# Mutating a minibinder against a Microbacterium HTH luxR-type domain-containing protein

The target is an HTH luxR-type domain-containing protein from Microbacterium.

Target sequence: MNAPTAPVDEVEWEKAIAGDGDAFGRLFDRHRRRVQLHSLRLAPTFADAEDVVAITFLEAWRHRDRVRFVDGSMLPWLLLTATNTSRNLTRGVRRYREALARLPPPEPVPDHATDQGYTDVERALSQLSANDQRIVTLCVIEGYSEREAAQALGVPSGTVKSRLSRAKARLRTLLSISLAGPETRTKEVSYES

Starting binder sequence: MSEREERRREVMREAMKIIPELGAAIEASGGKDDELRDIYGLVIPILALLFARELPVEEAERELERAKRAFEELVRRLAR

Structure prediction before any mutation:
Amino acid sequence: MNAPTAPVDEVEWEKAIAGDGDAFGRLFDRHRRRVQLHSLRLAPTFADAEDVVAITFLEAWRHRDRVRFVDGSMLPWLLLTATNTSRNLTRGVRRYREALARLPPPEPVPDHATDQGYTDVERALSQLSANDQRIVTLCVIEGYSEREAAQALGVPSGTVKSRLSRAKARLRTLLSISLAGPETRTKEVSYES
Amino acid sequence: MSEREERRREVMREAMKIIPELGAAIEASGGKDDELRDIYGLVIPILALLFARELPVEEAERELERAKRAFEELVRRLAR
């Protein structure tokens, strides 16, 4: 038995911003896993990725009159927001921290290494500028067309095309450096010792 | 996923559900109802703090329940 046509996020979003909490909850359930998986590629730890999911949806609410849709889906906009949130996680938490001052002292946060399951590609992605990460996320990782990415970003399609070309070149450079390997780093260490 | 992580997700989901309802109530009051603002001020920090791992999940659950009860009582009073 085929599932019915998925409800359009834009319709659910209009209900949510009018006060329908169940609609917002459905949108959260629908997209949280995809946002989480994206955030794991960029955030240093699993715990940080969970924070990115929460803050991403809070940011969607805060900017609710500016959320953009691609074919009725808000997922591209959420992924772009998660990208920015991942890069500025401390700032994102700080935005809400003033309201948190009425709460108990924070739990300790473990310090984690960067090797927790990341591929060379994911590592290179994390080193790109925010704008390059956004373009690569939508067009390369998620497979959105340049037109769809332009809708999500609010820019002309030609701008996406030129930015994507530059972002791919930068990603290739970062991958070449990453794959250059220990011999380059060993020579540098030898000079110092 | 641990039981604590699952509980954290449930708190987040429940808080997400009440945010638009509180926002609409605040807007309907013209932004002047201090009690609605106080409840809203609890939900947003609880969500952000929980997912920044700054609040034990048990405390987040209690604070969310307090906010939900206060909001429900206020709505009941406004409905007469």
């Amino acid at each position: 038995m085929n599932a019915p046509t998925a409800p359009v996020d834009e319709v659910e979003w209009e209900k949510a911003i009018a006060g329908d909490g169940d609609a917002f909850g459905r949108l959260f359930d629908r997209h949280r896993r995809r946002v989480q998986l994206h955030s794991l590629r960029l955030a240093p730890t699993f715990a940080d990725a969970e924070d990115v999911v929460a803050i991403t949806f809070l940011e969607a609410w805060r900017h609710r009159d500016r959320v953009r849709f691609v074919d009725g889906s808000m997922l591209p906009w959420l992924l772009l927001t998660a990208t920015n949130t991942s890069r500025n996680l401390t700032r994102g938490v700080r935005r809400y921290r003033e309201a948190l001052a009425r709460l108990p002292p924070p739990e300790p946060v473990p310090d984690h290494a960067t090797d927790q399951g990341y591929t060379d590609v994911e590592r290179a992605l994390s080193q790109l500028s925010a704008n390059d990460q956004r373009i690569v996320t939508l067009c390369v990782i998620e497979g959105y067309s340049e037109r769809e990415a332009a809708q999500a970003l609010g820019v002309p399609s030609g701008t996406v095309k030129s930015r994507l070309s530059r972002a791919k070149a930068r990603l290739r450079t970062l991958l070449s450096i990453s794959l250059a390997g220990p011999e380059t780093r060993t020579k540098e260490v030898s000079y110092e010792s | 996923m641990s039981e604590r992580e699952e509980r954290r997700r449930e708190v987040m989901r429940e808080a997400m559900k009440i945010i638009p309802e509180l926002g609409a109530a605040i807007e309907a009051s013209g932004g002047k109802d201090d009690e609605l603002r106080d409840i809203y001020g609890l939900v947003i920090p609880i969500l952000a703090l929980l997912f920044a791992r700054e609040l034990p999940v048990e405390e987040a659950e209690r604070e969310l329940e307090r906010a939900k009860r206060a909001f429900e009582e206020l709505v009941r009073r406004l409905a007469r």

Every structure and outcome here comes from a prediction model, and none was measured in an experiment.

1. Glu21Arg/Phe51Tyr was strongly disfavored by the calculation. In the starting binder, Glu21 lay against target Gly21, and Phe51 against target Glu50, Asp51 and Ala54. The mutant could not be placed reliably, so neither the charge reversal nor the added hydroxyl can be singled out. The starting design remained the parent.

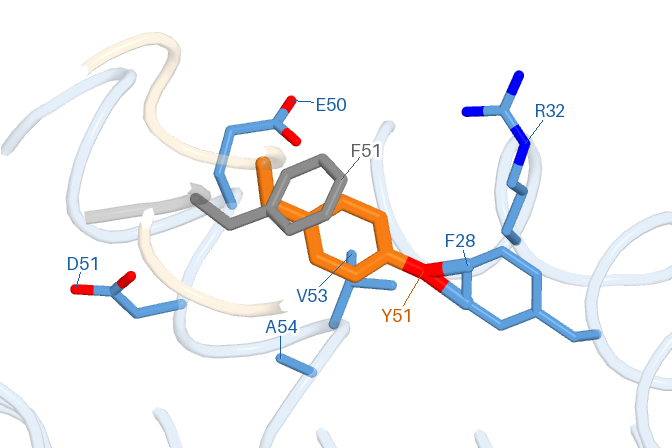
Phe51Tyr near target Glu50, Asp51 and Ala54, with the old side chain in gray, the new one in orange and target residues in blue. The close-ups each come from a single predicted structure, whose polar contacts are dashed; the text counts only contacts that most of the models share.

2. Ile46Leu was predicted to impair binding and was dropped. Ile46, on the binder's second helix, only grazed target Leu100, yet moving its methyl branch left the complex uncertain. That faint contact does not explain the loss.

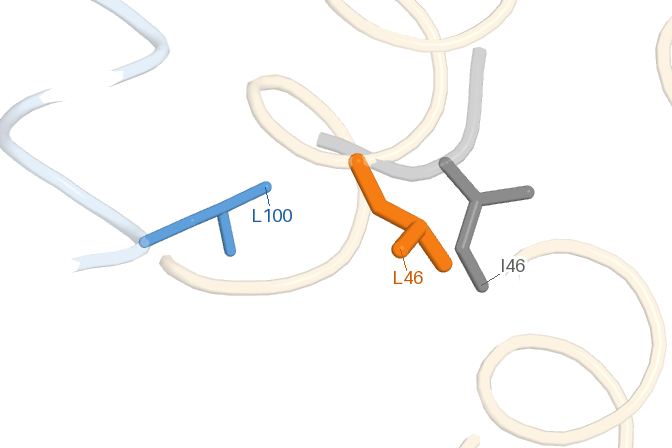
Ile46Leu beside target Leu100.

3. Arg9Tyr/Met16Phe/Phe51Ser was favored by the calculation and became the parent. On the binder's first helix, Tyr9 packed against target Arg32, where Arg9 had brought two positive charges together. Phe16 kept methionine's contacts with target Phe24, Phe28, Ala54 and Phe57 and also reached Leu58. On the second helix, Ser51 hydrogen-bonded to the backbone of target Asp51 and Ala54. Less repulsion, fuller hydrophobic packing and a polar group beside an acidic patch could each have helped.

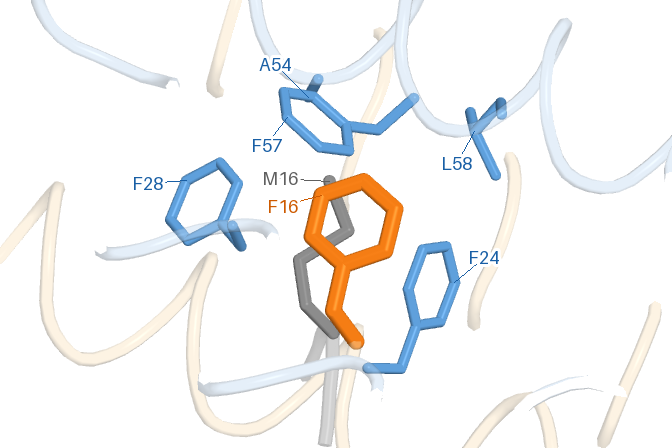
Met16Phe among target Phe24, Phe28, Ala54, Phe57 and Leu58.

4. Arg13Phe was predicted to impair binding sharply, and the parent stayed. Binder Arg13 had rested on target Phe28 while forming a salt bridge with Asp29. The mutant had no dependable pose, but a ring cannot pair with a carboxylate, which suggests that the charge mattered.

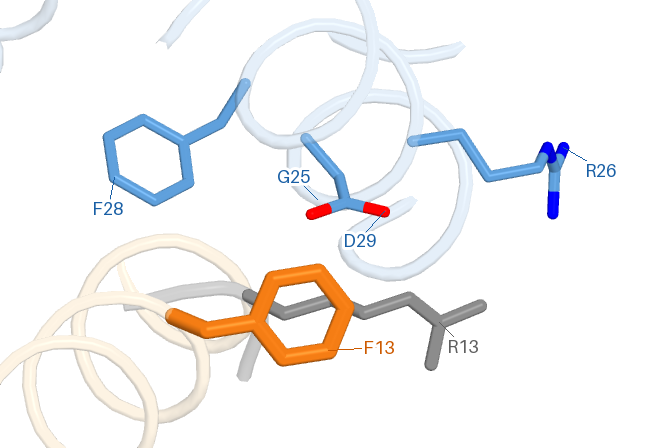
Arg13Phe near target Phe28 and Asp29.

5. Ile19Val/Pro20Ile/Leu49Trp fell far behind the parent in the calculation. Binder Ile19 and Pro20 had both touched target Trp61, with Pro20 also meeting Gly19, Gly21 and Phe24. Binder Leu49 had packed against target Tyr96, Arg97 and Leu100. Two hydrophobic patches changed at once, and no trustworthy pose emerged to show which suffered.

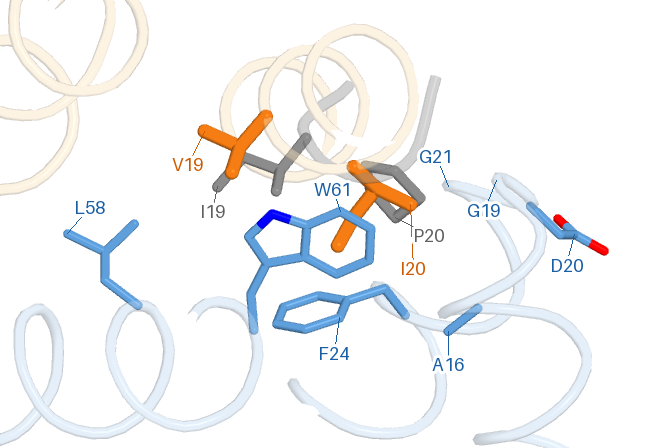
Pro20Ile and Ile19Val near target Gly19, Gly21, Phe24 and Trp61.

6. Arg8His/Pro20Asn/Ser51Asn was heavily disfavored by the calculation and discarded. In the parent, Arg8 formed a salt bridge with target Asp51, Ser51 bonded to the target backbone, and Pro20 sat against target Phe24 and Trp61. Weakening the charge or putting an amide against those rings may have hurt, but the model could not position the mutant with confidence.

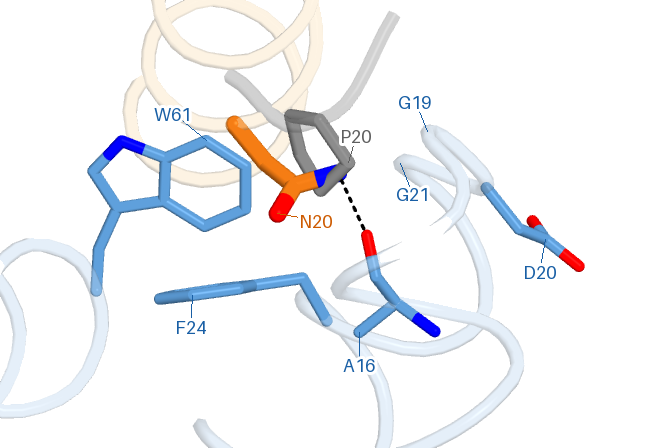
Pro20Asn near target Gly21, Phe24 and Trp61.

7. Pro20Val/Ser51Phe/Val75Leu brought a large drop in predicted binding and was not kept. Val20 retained proline's neighbors and added target Ala16. Phe51 touched target Asp51 but could not make serine's side-chain hydrogen bonds, a possible cost. Position 75, on the binder's third helix, had no lasting target contact with either residue.

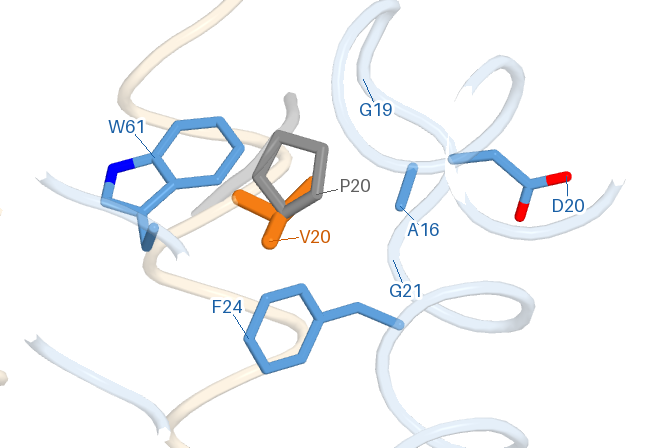
Pro20Val among target Ala16, Gly19, Gly21, Phe24 and Trp61.

8. Ile18Leu/Gly23Ala was predicted to improve binding, and both mutations were carried forward. Ala23 gave the first helix a new contact with target Trp61, while binder position 18 stayed clear of the target. The added methyl is a plausible cause, and alanine also suits helices better than glycine, though neither mutation was tried alone.

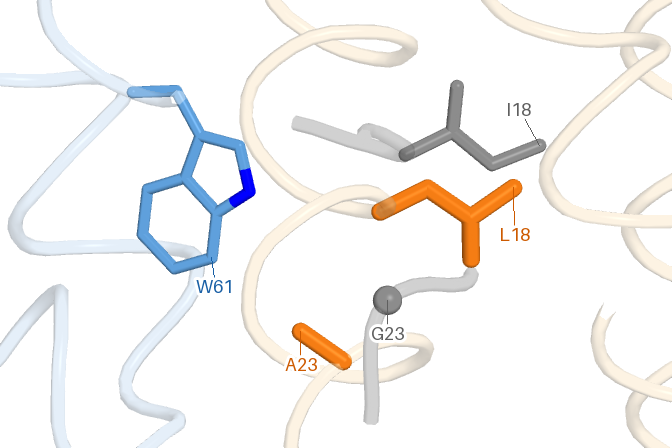
Gly23Ala and Ile18Leu, shown with target Trp61.

9. Pro20Gln was strongly disfavored by the calculation, leaving the parent unchanged. The mutant yielded no reliable complex, and this time the loss belonged to position 20 alone. Proline's compact, rigid ring probably fitted the surface of target Gly19, Gly21, Phe24 and Trp61 better than a long polar chain could.

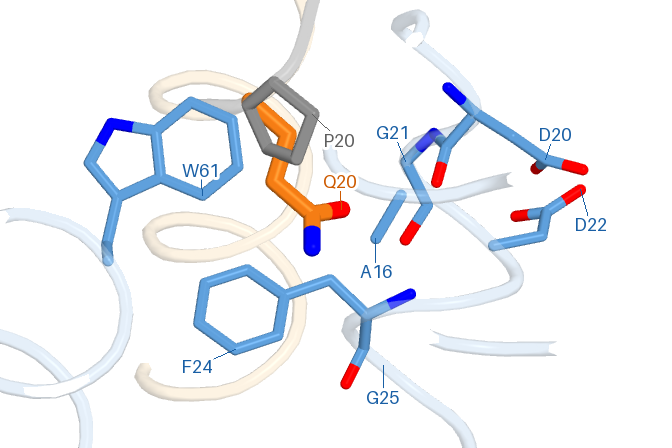
Pro20Gln laid onto the parent's pose, near target Gly21, Phe24 and Trp61.

10. Leu47Ile improved predicted binding and gave a new parent. Both isomers packed against target Leu58. Elsewhere, binder Tyr9 gained a hydrogen bond to target Asp29, and binder Ser51 gained packing against target Asp51. The different branching may have let the helices settle more closely, although the contact at position 47 itself offers no explanation.

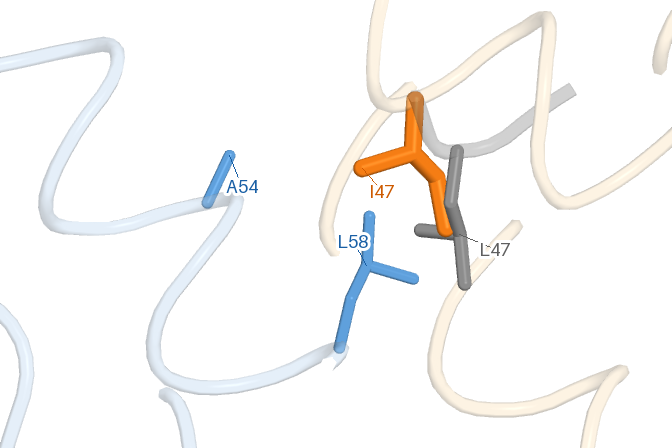
Leu47Ile near target Ala54 and Leu58.

11. Ser51Lys/Glu54Val was predicted to impair binding severely and was set aside. Lys51 still touched target Asp51, but lost serine's hydrogen bond and formed no salt bridge despite its charge. In the binder's loop, Val54 kept the contact with target Pro106 but gave up the salt bridge to Arg97. New packing on target Ala54 apparently did not make up for these polar losses.

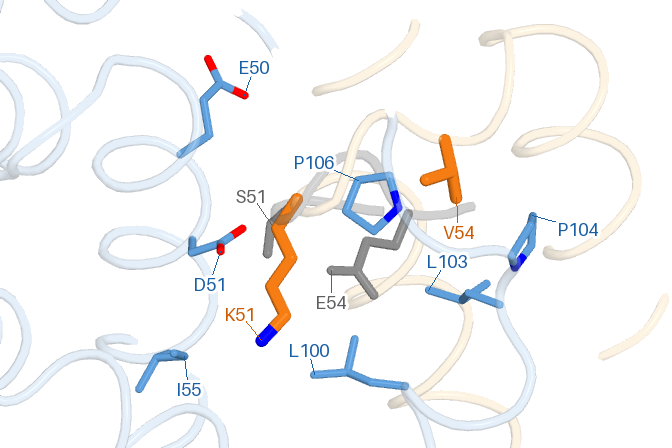
Ser51Lys and Glu54Val near target Glu50, Asp51 and Pro106.

12. Met1Val/Phe16Trp/Arg53Lys was disfavored by a wide computed margin, so the parent stood. Trp16 met the same five target residues as phenylalanine, while binder Ser51 lost its hold on target Asp51, perhaps because the larger ring shifted the helices. Lys53 only brushed target Glu50, where arginine had made a salt bridge and packed on Ala47. Val1 lost a marginal contact with target Arg32. The blame cannot be divided among the three.

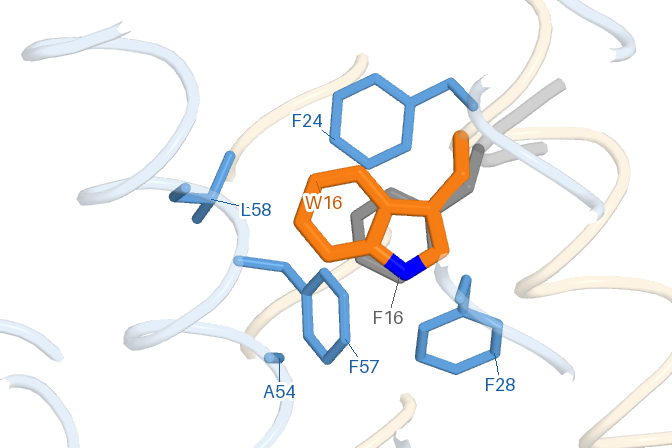
Phe16Trp among target Phe24, Phe28, Ala54, Phe57 and Leu58.

13. Ala24Glu/Tyr40Met/Glu54His lowered predicted binding and was not retained. Glu24 packed on target Gly19, which alanine had hardly reached. However, Met40 lost tyrosine's hydrogen bond to target Trp61, and His54 kept target Pro106 but lost the salt bridge to Arg97. Binder Arg53's bridge to target Glu50 also disappeared. Together these polar losses probably outweighed the added packing.

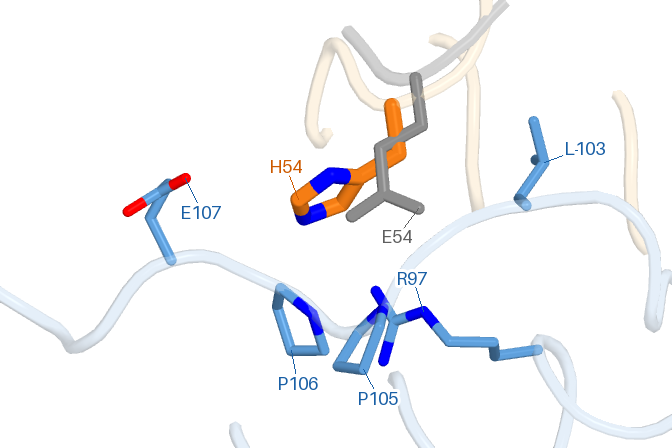
Glu54His near target Arg97 and Pro106.

14. Pro20Phe/Ala52Val was strongly disfavored by the calculation and dropped. Phe20 kept target Phe24 and Trp61 but left Gly19 and Gly21 for Trp13, Ala16 and Ile17. Val52 packed on target Asp51 and made a backbone hydrogen bond to it, where alanine had scarcely touched. These extra contacts do not explain the decline, though losing proline's fit against the glycines might.

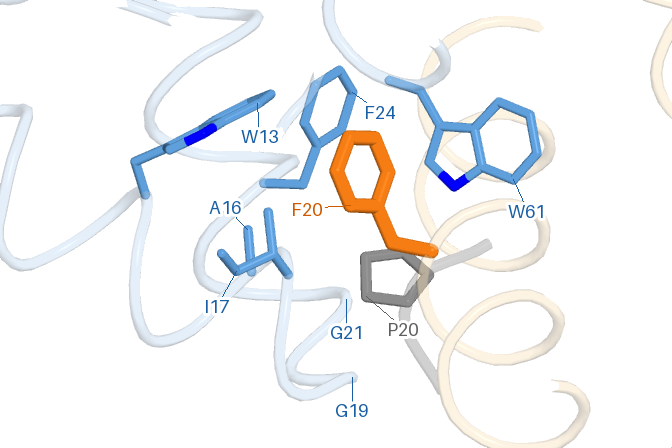
Pro20Phe among target Trp13, Ala16, Ile17, Phe24 and Trp61.

15. Ala48Ser/Leu55Asp was predicted to impair binding greatly and was discarded. Ser48 largely lost alanine's packing against target Tyr96, and Asp55 lost a faint contact with target Pro106. Binder Tyr9 traded its hydrogen bond to target Asp29 for bonds to Gln36 and Glu50, while binder Arg53 lost its salt bridge. Making two nonpolar positions polar may have unsettled the pose.

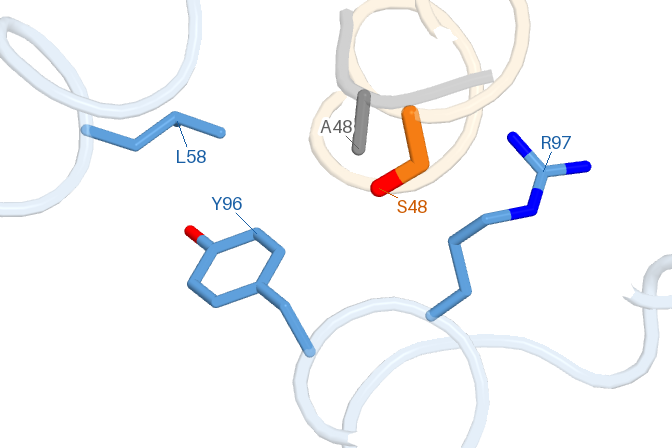
Ala48Ser near target Leu58, Tyr96 and Arg97.

The best design was mutant 10, carrying Arg9Tyr/Met16Phe/Ile18Leu/Gly23Ala/Leu47Ile/Phe51Ser. It was predicted to bind far better than the starting binder, with a confidently modelled interface.

Final binder sequence: MSEREERRYEVMREAFKLIPELAAAIEASGGKDDELRDIYGLVIPIIALLSARELPVEEAERELERAKRAFEELVRRLAR

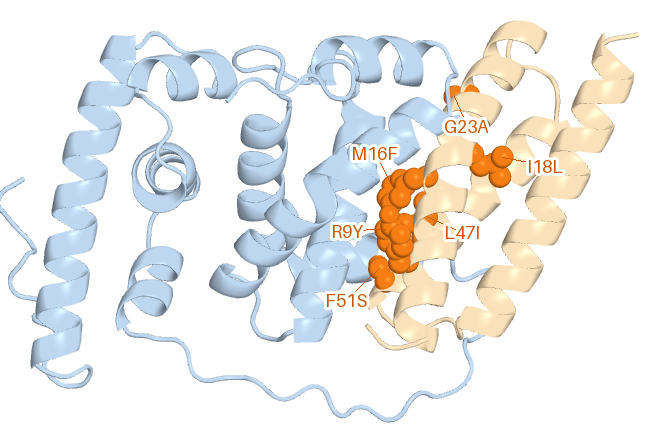
The final complex, with the target in pale blue, the binder in pale orange and side chains that differ from the start as orange spheres.

The predictions favor a closely fitted hydrophobic center. On the binder's first helix, that means Phe16 against target Phe24, Phe28, Phe57 and Leu58, with Ile19, Pro20 and Ala23 around target Trp61. On the second, it means Ile44 and Ile47 on target Leu58, Ala48 on Tyr96, and Pro45 and Leu49 on Leu100.

Around this center, they favor matched polar partners: binder Arg13, Lys17, Arg53 and Glu54 opposite target Asp29, Asp22, Glu50 and Arg97, respectively. Binder Tyr9, Tyr40 and a small Ser51 supply hydrogen bonds to target Asp29, Trp61 and Asp51.

They argue against replacing binder Pro20, Arg13 or Ile46, each of which was disfavored as a single mutation. Larger residues at binder position 51, tryptophan at 16, serine at 48 and loss of the loop's salt bridges also look best avoided, though that evidence comes only from combined mutations.